Target, a DUF3601 domain-containing protein from Capnocytophaga: MKTIGISKYYHIYQKPGDRRFYVQMPEQILEFRFCELLEFRGKVQAIDLSAHFDYSQPGIEILTFCGGKYLCVFTTVQIVDLQKLLFEIFEGVSEKEIFTKYVLL

Starting design, a minibinder of 67 residues: GISEEEARKKILKLIEEVKKAGPKFELLSLEGYKLTFLHIADESINEYTFYFDENGNFLSVKIKNVN

The site on the target includes the hydrophobic strand residues Ile62, Leu71 and Val73, a loop running from Tyr55 through Pro58 to Ile60, and the polar pair Glu27 and Gln28. The binder faces it with a helix, several strands and their loops. All structures and outcomes here are computed, with none measured in an experiment. Each trial makes one edit to the template, the best design so far, and is compared with it.

Q: What happens when binder leucine 14, in the helix, is changed to threonine?

A: Predicted affinity is far higher, and this variant becomes the template. Leu14 rests against target Ile60 and Ile62, whereas Thr14 only grazes those two and Pro58. Meanwhile, binder Phe50 gains contact with target Ile62. The leucine may be too bulky here, so that a shorter side chain lets its neighbors settle onto the target.

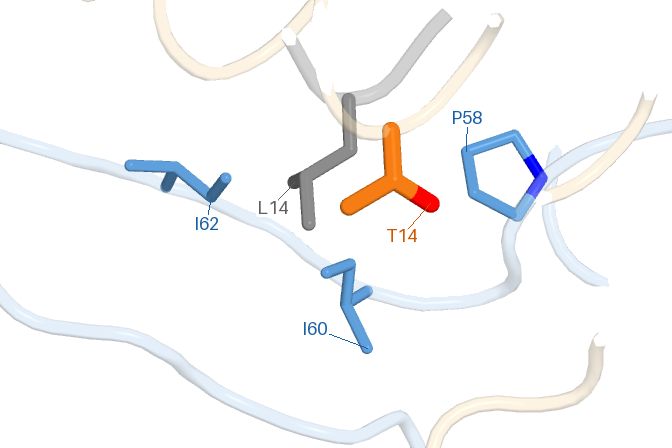
Leucine 14 to threonine near target Pro58, Ile60 and Ile62, with the old side chain gray, the new one orange and target residues blue. Throughout, dashed lines are the polar contacts of just the one model drawn; some don't hold up in repeat predictions, and the text doesn't count them.

Q: How does valine 61 to leucine, in the binder's fourth strand, fare?

A: It scores below the template, so valine stays. The longer leucine turns a glancing contact with target Glu27 into a fuller one. Elsewhere, however, binder Lys13 loses its hydrogen bond to the backbone of target Ser56, and binder Val18 leaves target Ile62. The extra bulk may shift the helix out of position.

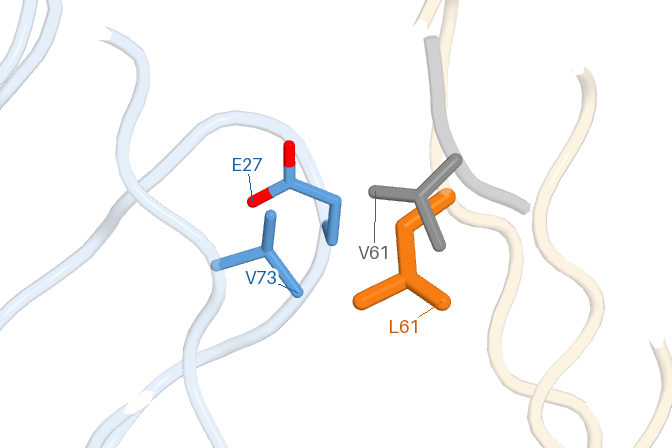
Valine 61 to leucine, with target Glu27 and Val73.

Q: On the same strand, what does isoleucine 63 to serine do?

A: Computed binding goes down sharply, and the edit is dropped. Ile63 lies against target Glu27 and Gln28, while serine makes no lasting contact. Even polar side chains have carbon stems that a hydrophobic group can cover, and serine is probably too small to cover these.

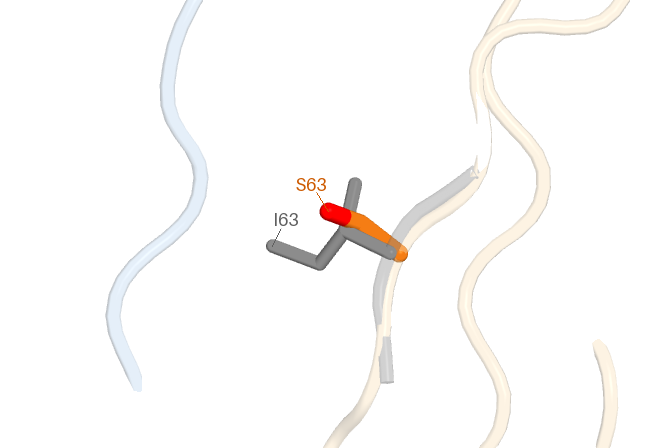
Isoleucine 63 to serine, with the old binder laid onto the new pose and no target residue close enough to draw.

Q: Back in the binder's helix, what about threonine 14 to valine?

A: The edit is predicted to be neutral, and Thr14 remains. Valine has nearly the shape of threonine, with a methyl in place of the hydroxyl. It sits more fully against target Pro58 and Ile60, though binder Val18 loses target Ile62. The tie suggests that threonine's advantage over leucine comes from its compact shape more than its polarity.

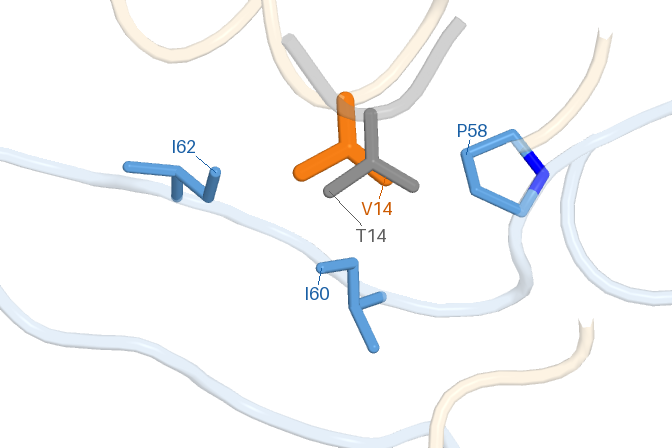
Threonine 14 to valine, with target Pro58, Ile60 and Ile62.

Q: What follows from changing binder valine 61 to arginine?

A: The calculation strongly disfavors it, and the template stands. Valine only brushes target Glu27, and arginine might seem a natural partner for that acid, but the variant cannot be placed reliably on the target. With leucine also scoring lower, limited room at this position is a reasonable inference.

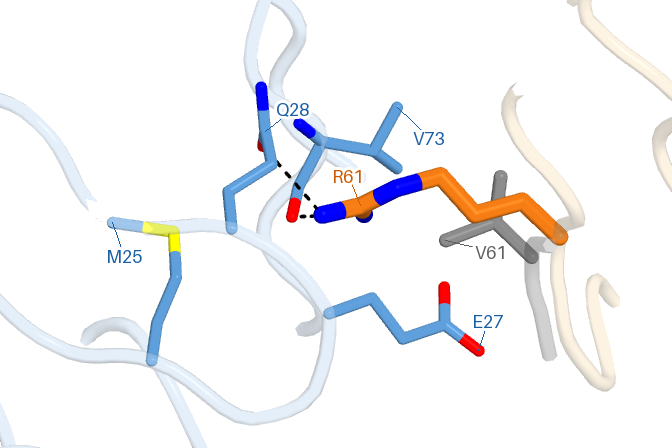
Valine 61 to arginine, with target Met25, Glu27, Gln28 and Val73.

Q: How does the binder respond to isoleucine 63 to histidine?

A: Predicted affinity is much lower, so isoleucine is kept. The modelled complex is too uncertain for its contacts to be read. A flat, polar ring may be a poor substitute for the branched hydrocarbon that fits against target Glu27 and Gln28.

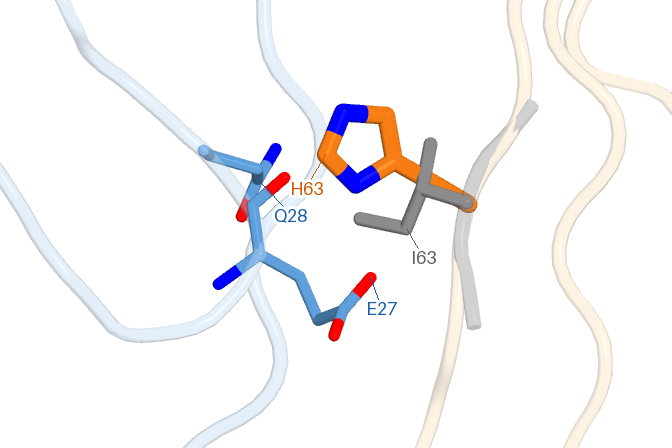
Isoleucine 63 to histidine, with the variant laid onto the earlier design's pose beside target Glu27 and Gln28.

Q: In the binder's third strand, what is the effect of phenylalanine 50 to tyrosine?

A: It is predicted to be deleterious and is set aside. Phe50 touches both Ile62 and Val73 of the target, and tyrosine keeps only Val73. Binder Lys10 also loses its hydrogen bond to the backbone of target Tyr55, although some packing is gained elsewhere. Placing a hydroxyl among hydrophobic side chains is often costly, which may be the trouble here.

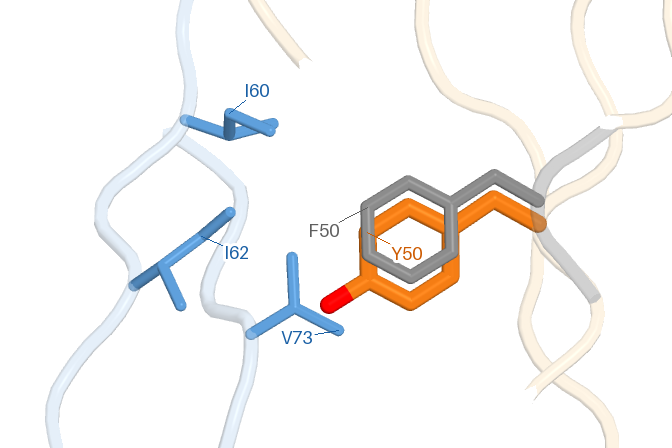
Phenylalanine 50 to tyrosine, with target Ile60, Ile62 and Val73.

Q: And the opposite exchange on that strand, tyrosine 48 to phenylalanine?

A: This variant scores far below the template, and Tyr48 stays. The tyrosine forms hydrogen bonds with target Gln28 and the backbone of target Leu71. Phenylalanine still leans on Leu71 but makes neither bond, and binder Val18 loses target Ile62. In this template, the hydroxyl appears to help hold the binder in place.

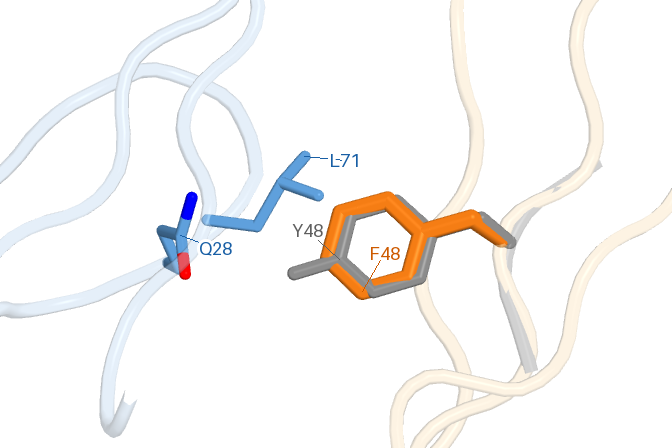
Tyrosine 48 to phenylalanine, with target Gln28 and Leu71.

Q: What comes of changing binder phenylalanine 50 to serine?

A: Computed binding falls steeply, and the edit is not kept. No dependable arrangement of the two proteins emerges. Serine removes the ring that spans target Ile62 and Val73, and this template presumably relies on that hydrophobic contact.

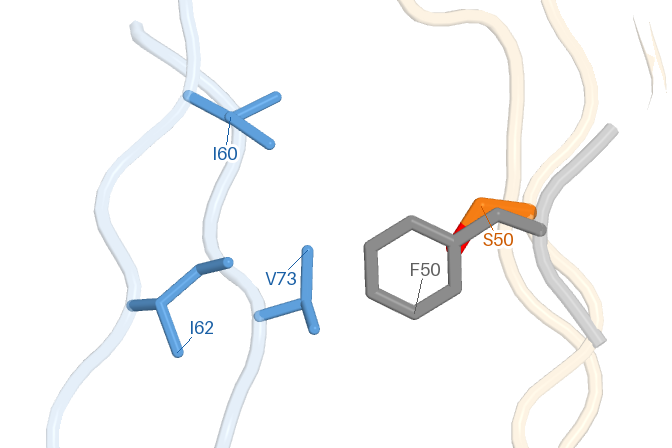
Phenylalanine 50 to serine, with target Ile60, Ile62 and Val73.

Q: Where does isoleucine 63 to tyrosine leave the binder?

A: Far below the template in predicted affinity, so Ile63 remains. The prediction yields no trustworthy complex in which to inspect the tyrosine. Serine, histidine and tyrosine differ widely in size and all fare badly, suggesting that the surface at target Glu27 and Gln28 prefers a branched aliphatic side chain.

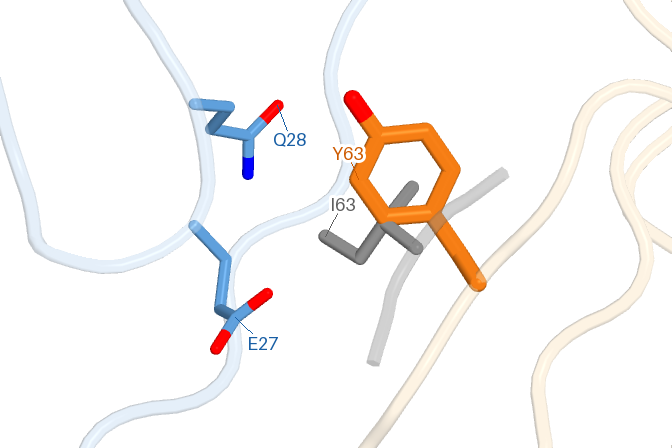
Isoleucine 63 to tyrosine, with target Glu27 and Gln28.

Q: What does a charge reversal in the binder's helix, glutamate 17 to lysine, bring?

A: Computed binding goes up, and Lys17 joins Thr14 in the template. Glutamate only skims target Pro58 and Ile62. Lysine lies along target Pro58, Ile60 and Ile62 and forms a salt bridge with target Glu61. Both parts of the side chain may help, its long carbon stem covering hydrophobic surface and its positive tip suiting the nearby acid.

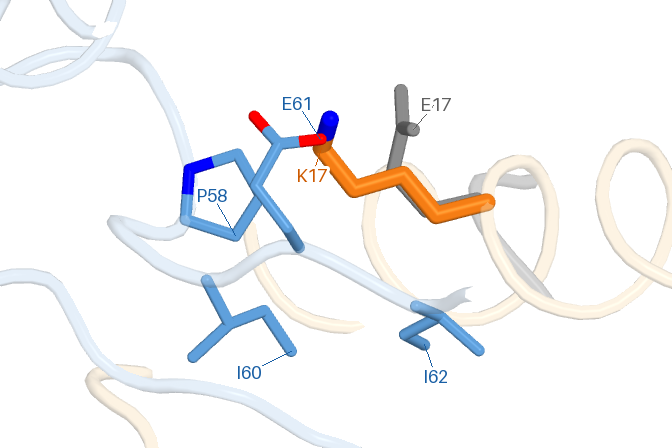
Glutamate 17 to lysine, with target Pro58, Ile60, Glu61 and Ile62.

Q: In the loop after the binder's helix, how does proline 23 to alanine fare?

A: It is predicted to be beneficial and is carried into the template. Proline has no stable contact, and alanine only lightly meets target Thr64 and Leu71. More happens at a distance: binder Lys10 reaches target Gln57, binder Phe50 reaches target Ile60, and binder Phe58 forms a hydrogen bond with target Pro58, backbone to backbone. Binder Lys13 and Val18 lose some packing. Removing the rigid proline may let the whole binder seat itself differently.

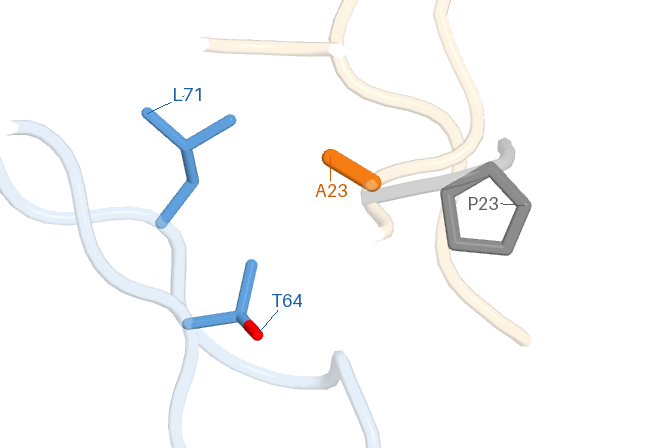
Proline 23 to alanine, with target Thr64 and Leu71.

Q: In another binder loop, what about phenylalanine 58 to tyrosine?

A: Predicted affinity is about the same, and Phe58 is retained. Either ring lies against target Ile60, Val73 and Thr75, and the backbone bond to target Pro58 persists. Elsewhere, packing is gained while hydrogen bonds to target Glu27 and Gln28 are lost. The added hydroxyl seems tolerated but finds no bonding partner on the target.

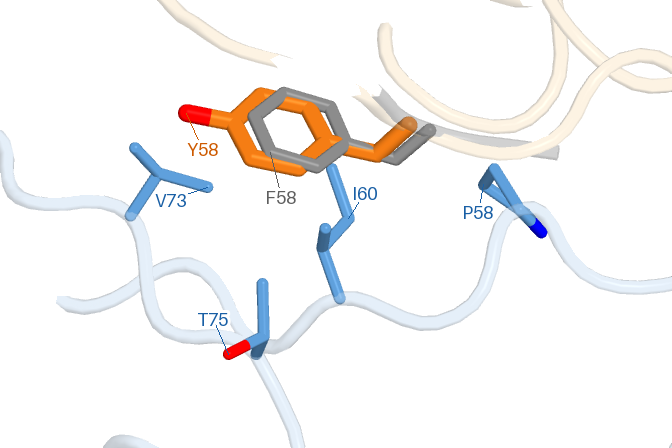
Phenylalanine 58 to tyrosine, with target Pro58, Ile60, Val73 and Thr75.

Q: What does glycine 56 to glutamine do in that same loop?

A: The edit is disfavored by the calculation and left behind. Glycine just reaches target Pro58, whereas glutamine holds no steady contact. The backbone bond between binder Phe58 and target Pro58 also disappears. Glycine allows backbone angles that other residues resist, so replacing it may reshape the loop.

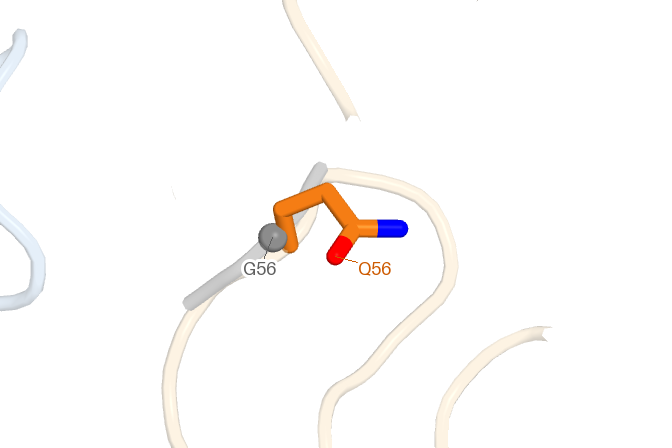
Glycine 56 to glutamine, with no target residue close enough to draw.

Q: With Lys17 and Ala23 now in the binder, what is the result of phenylalanine 50 to serine?

A: This time it is predicted to be neutral, and the template keeps Phe50. Serine gives up the ring's contacts with target Ile60, Ile62 and Val73. The helix gains others: binder Lys10 meets target Pro58, binder Thr14 meets target Ile60, and binder Lys17 forms a hydrogen bond with target Gln57. These may make up for the missing ring. The cost of an edit can depend heavily on the rest of the design.

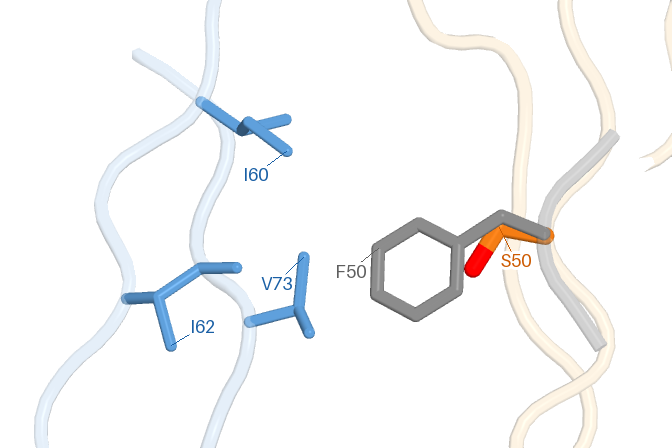
Phenylalanine 50 to serine, with target Ile60, Ile62 and Val73.

Q: In the binder's second strand, how does histidine 39 to tyrosine compare?

A: It scores below the template, so histidine stays. Both residues bond to the backbone of target Gly68 and touch target Leu71, but tyrosine rests on target Gly68 in place of Tyr70. Binder Ala21 and Ala41 lose target Leu63 and Lys69, respectively, which suggests that the larger ring pushes neighboring surfaces apart.

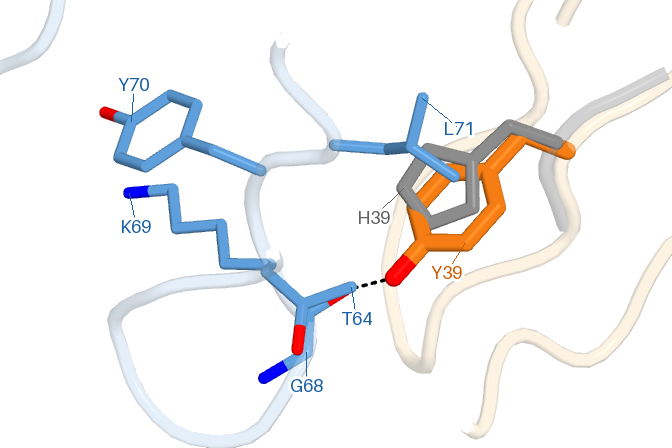
Histidine 39 to tyrosine, with target Thr64, Gly68, Lys69, Tyr70 and Leu71.

Q: What does tyrosine 48 to phenylalanine do in the present template?

A: Computed binding is essentially unchanged, and Tyr48 is kept. The hydrogen bonds to target Gln28 and Leu71 vanish as before, but the ring now touches target Val73 as well as Leu71, and binder Val18 gains target Ile62. That packing may offset the lost bonds. Binder Lys17 and Ala23 have both arrived since the earlier trial, so neither alone can be credited with the tolerance.

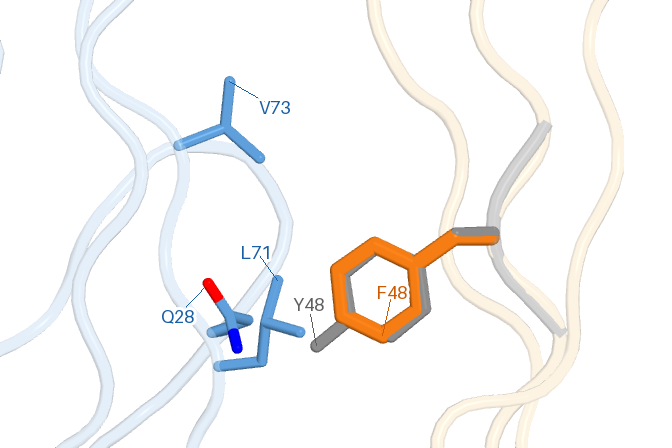
Tyrosine 48 to phenylalanine, with target Gln28, Leu71 and Val73.

The best design overall carries leucine 14 to threonine, glutamate 17 to lysine and proline 23 to alanine. Its predicted affinity is far higher than that of the starting design, and its interface is modelled with confidence.

Final design: GISEEEARKKILKTIEKVKKAGAKFELLSLEGYKLTFLHIADESINEYTFYFDENGNFLSVKIKNVN

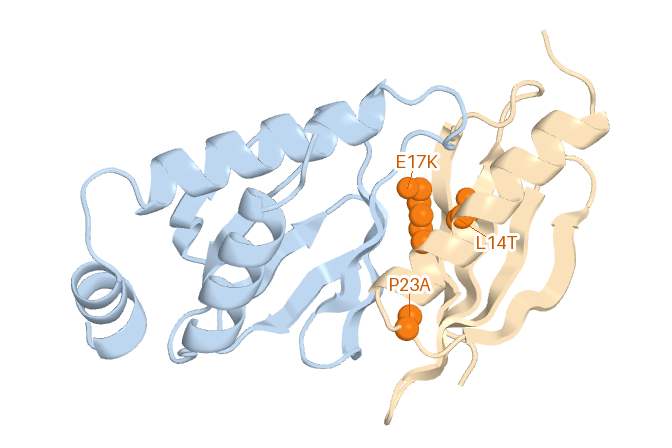
The whole final complex, with the target pale blue, the binder pale orange and side chains that differ from the start as orange spheres.

Against target Pro58, Ile60 and Ile62, the predictions favor a binder helix with compact threonine or valine at position 14 and lysine at 17. The lysine's packing persists in the final model, though its salt bridge does not. In the binder's loops they favor alanine over proline at 23 and glycine over glutamine at 56, and accept either phenylalanine or tyrosine at 58.

On the binder's strands, the predictions favor isoleucine at 63 against target Glu27 and Gln28, a small valine at 61, and histidine at 39 beside target Gly68. Binder Tyr48 and Phe50 cover the hydrophobic patch around target Leu71 and Val73. The final design tolerates losing either the hydroxyl at 48 or the ring at 50, but an earlier template does not, so keeping both is the safer choice. The things to avoid are leucine at 14, longer side chains at 61, serine or polar rings at 63, tyrosine at 39 or 50, and an acid at 17 near target Glu61.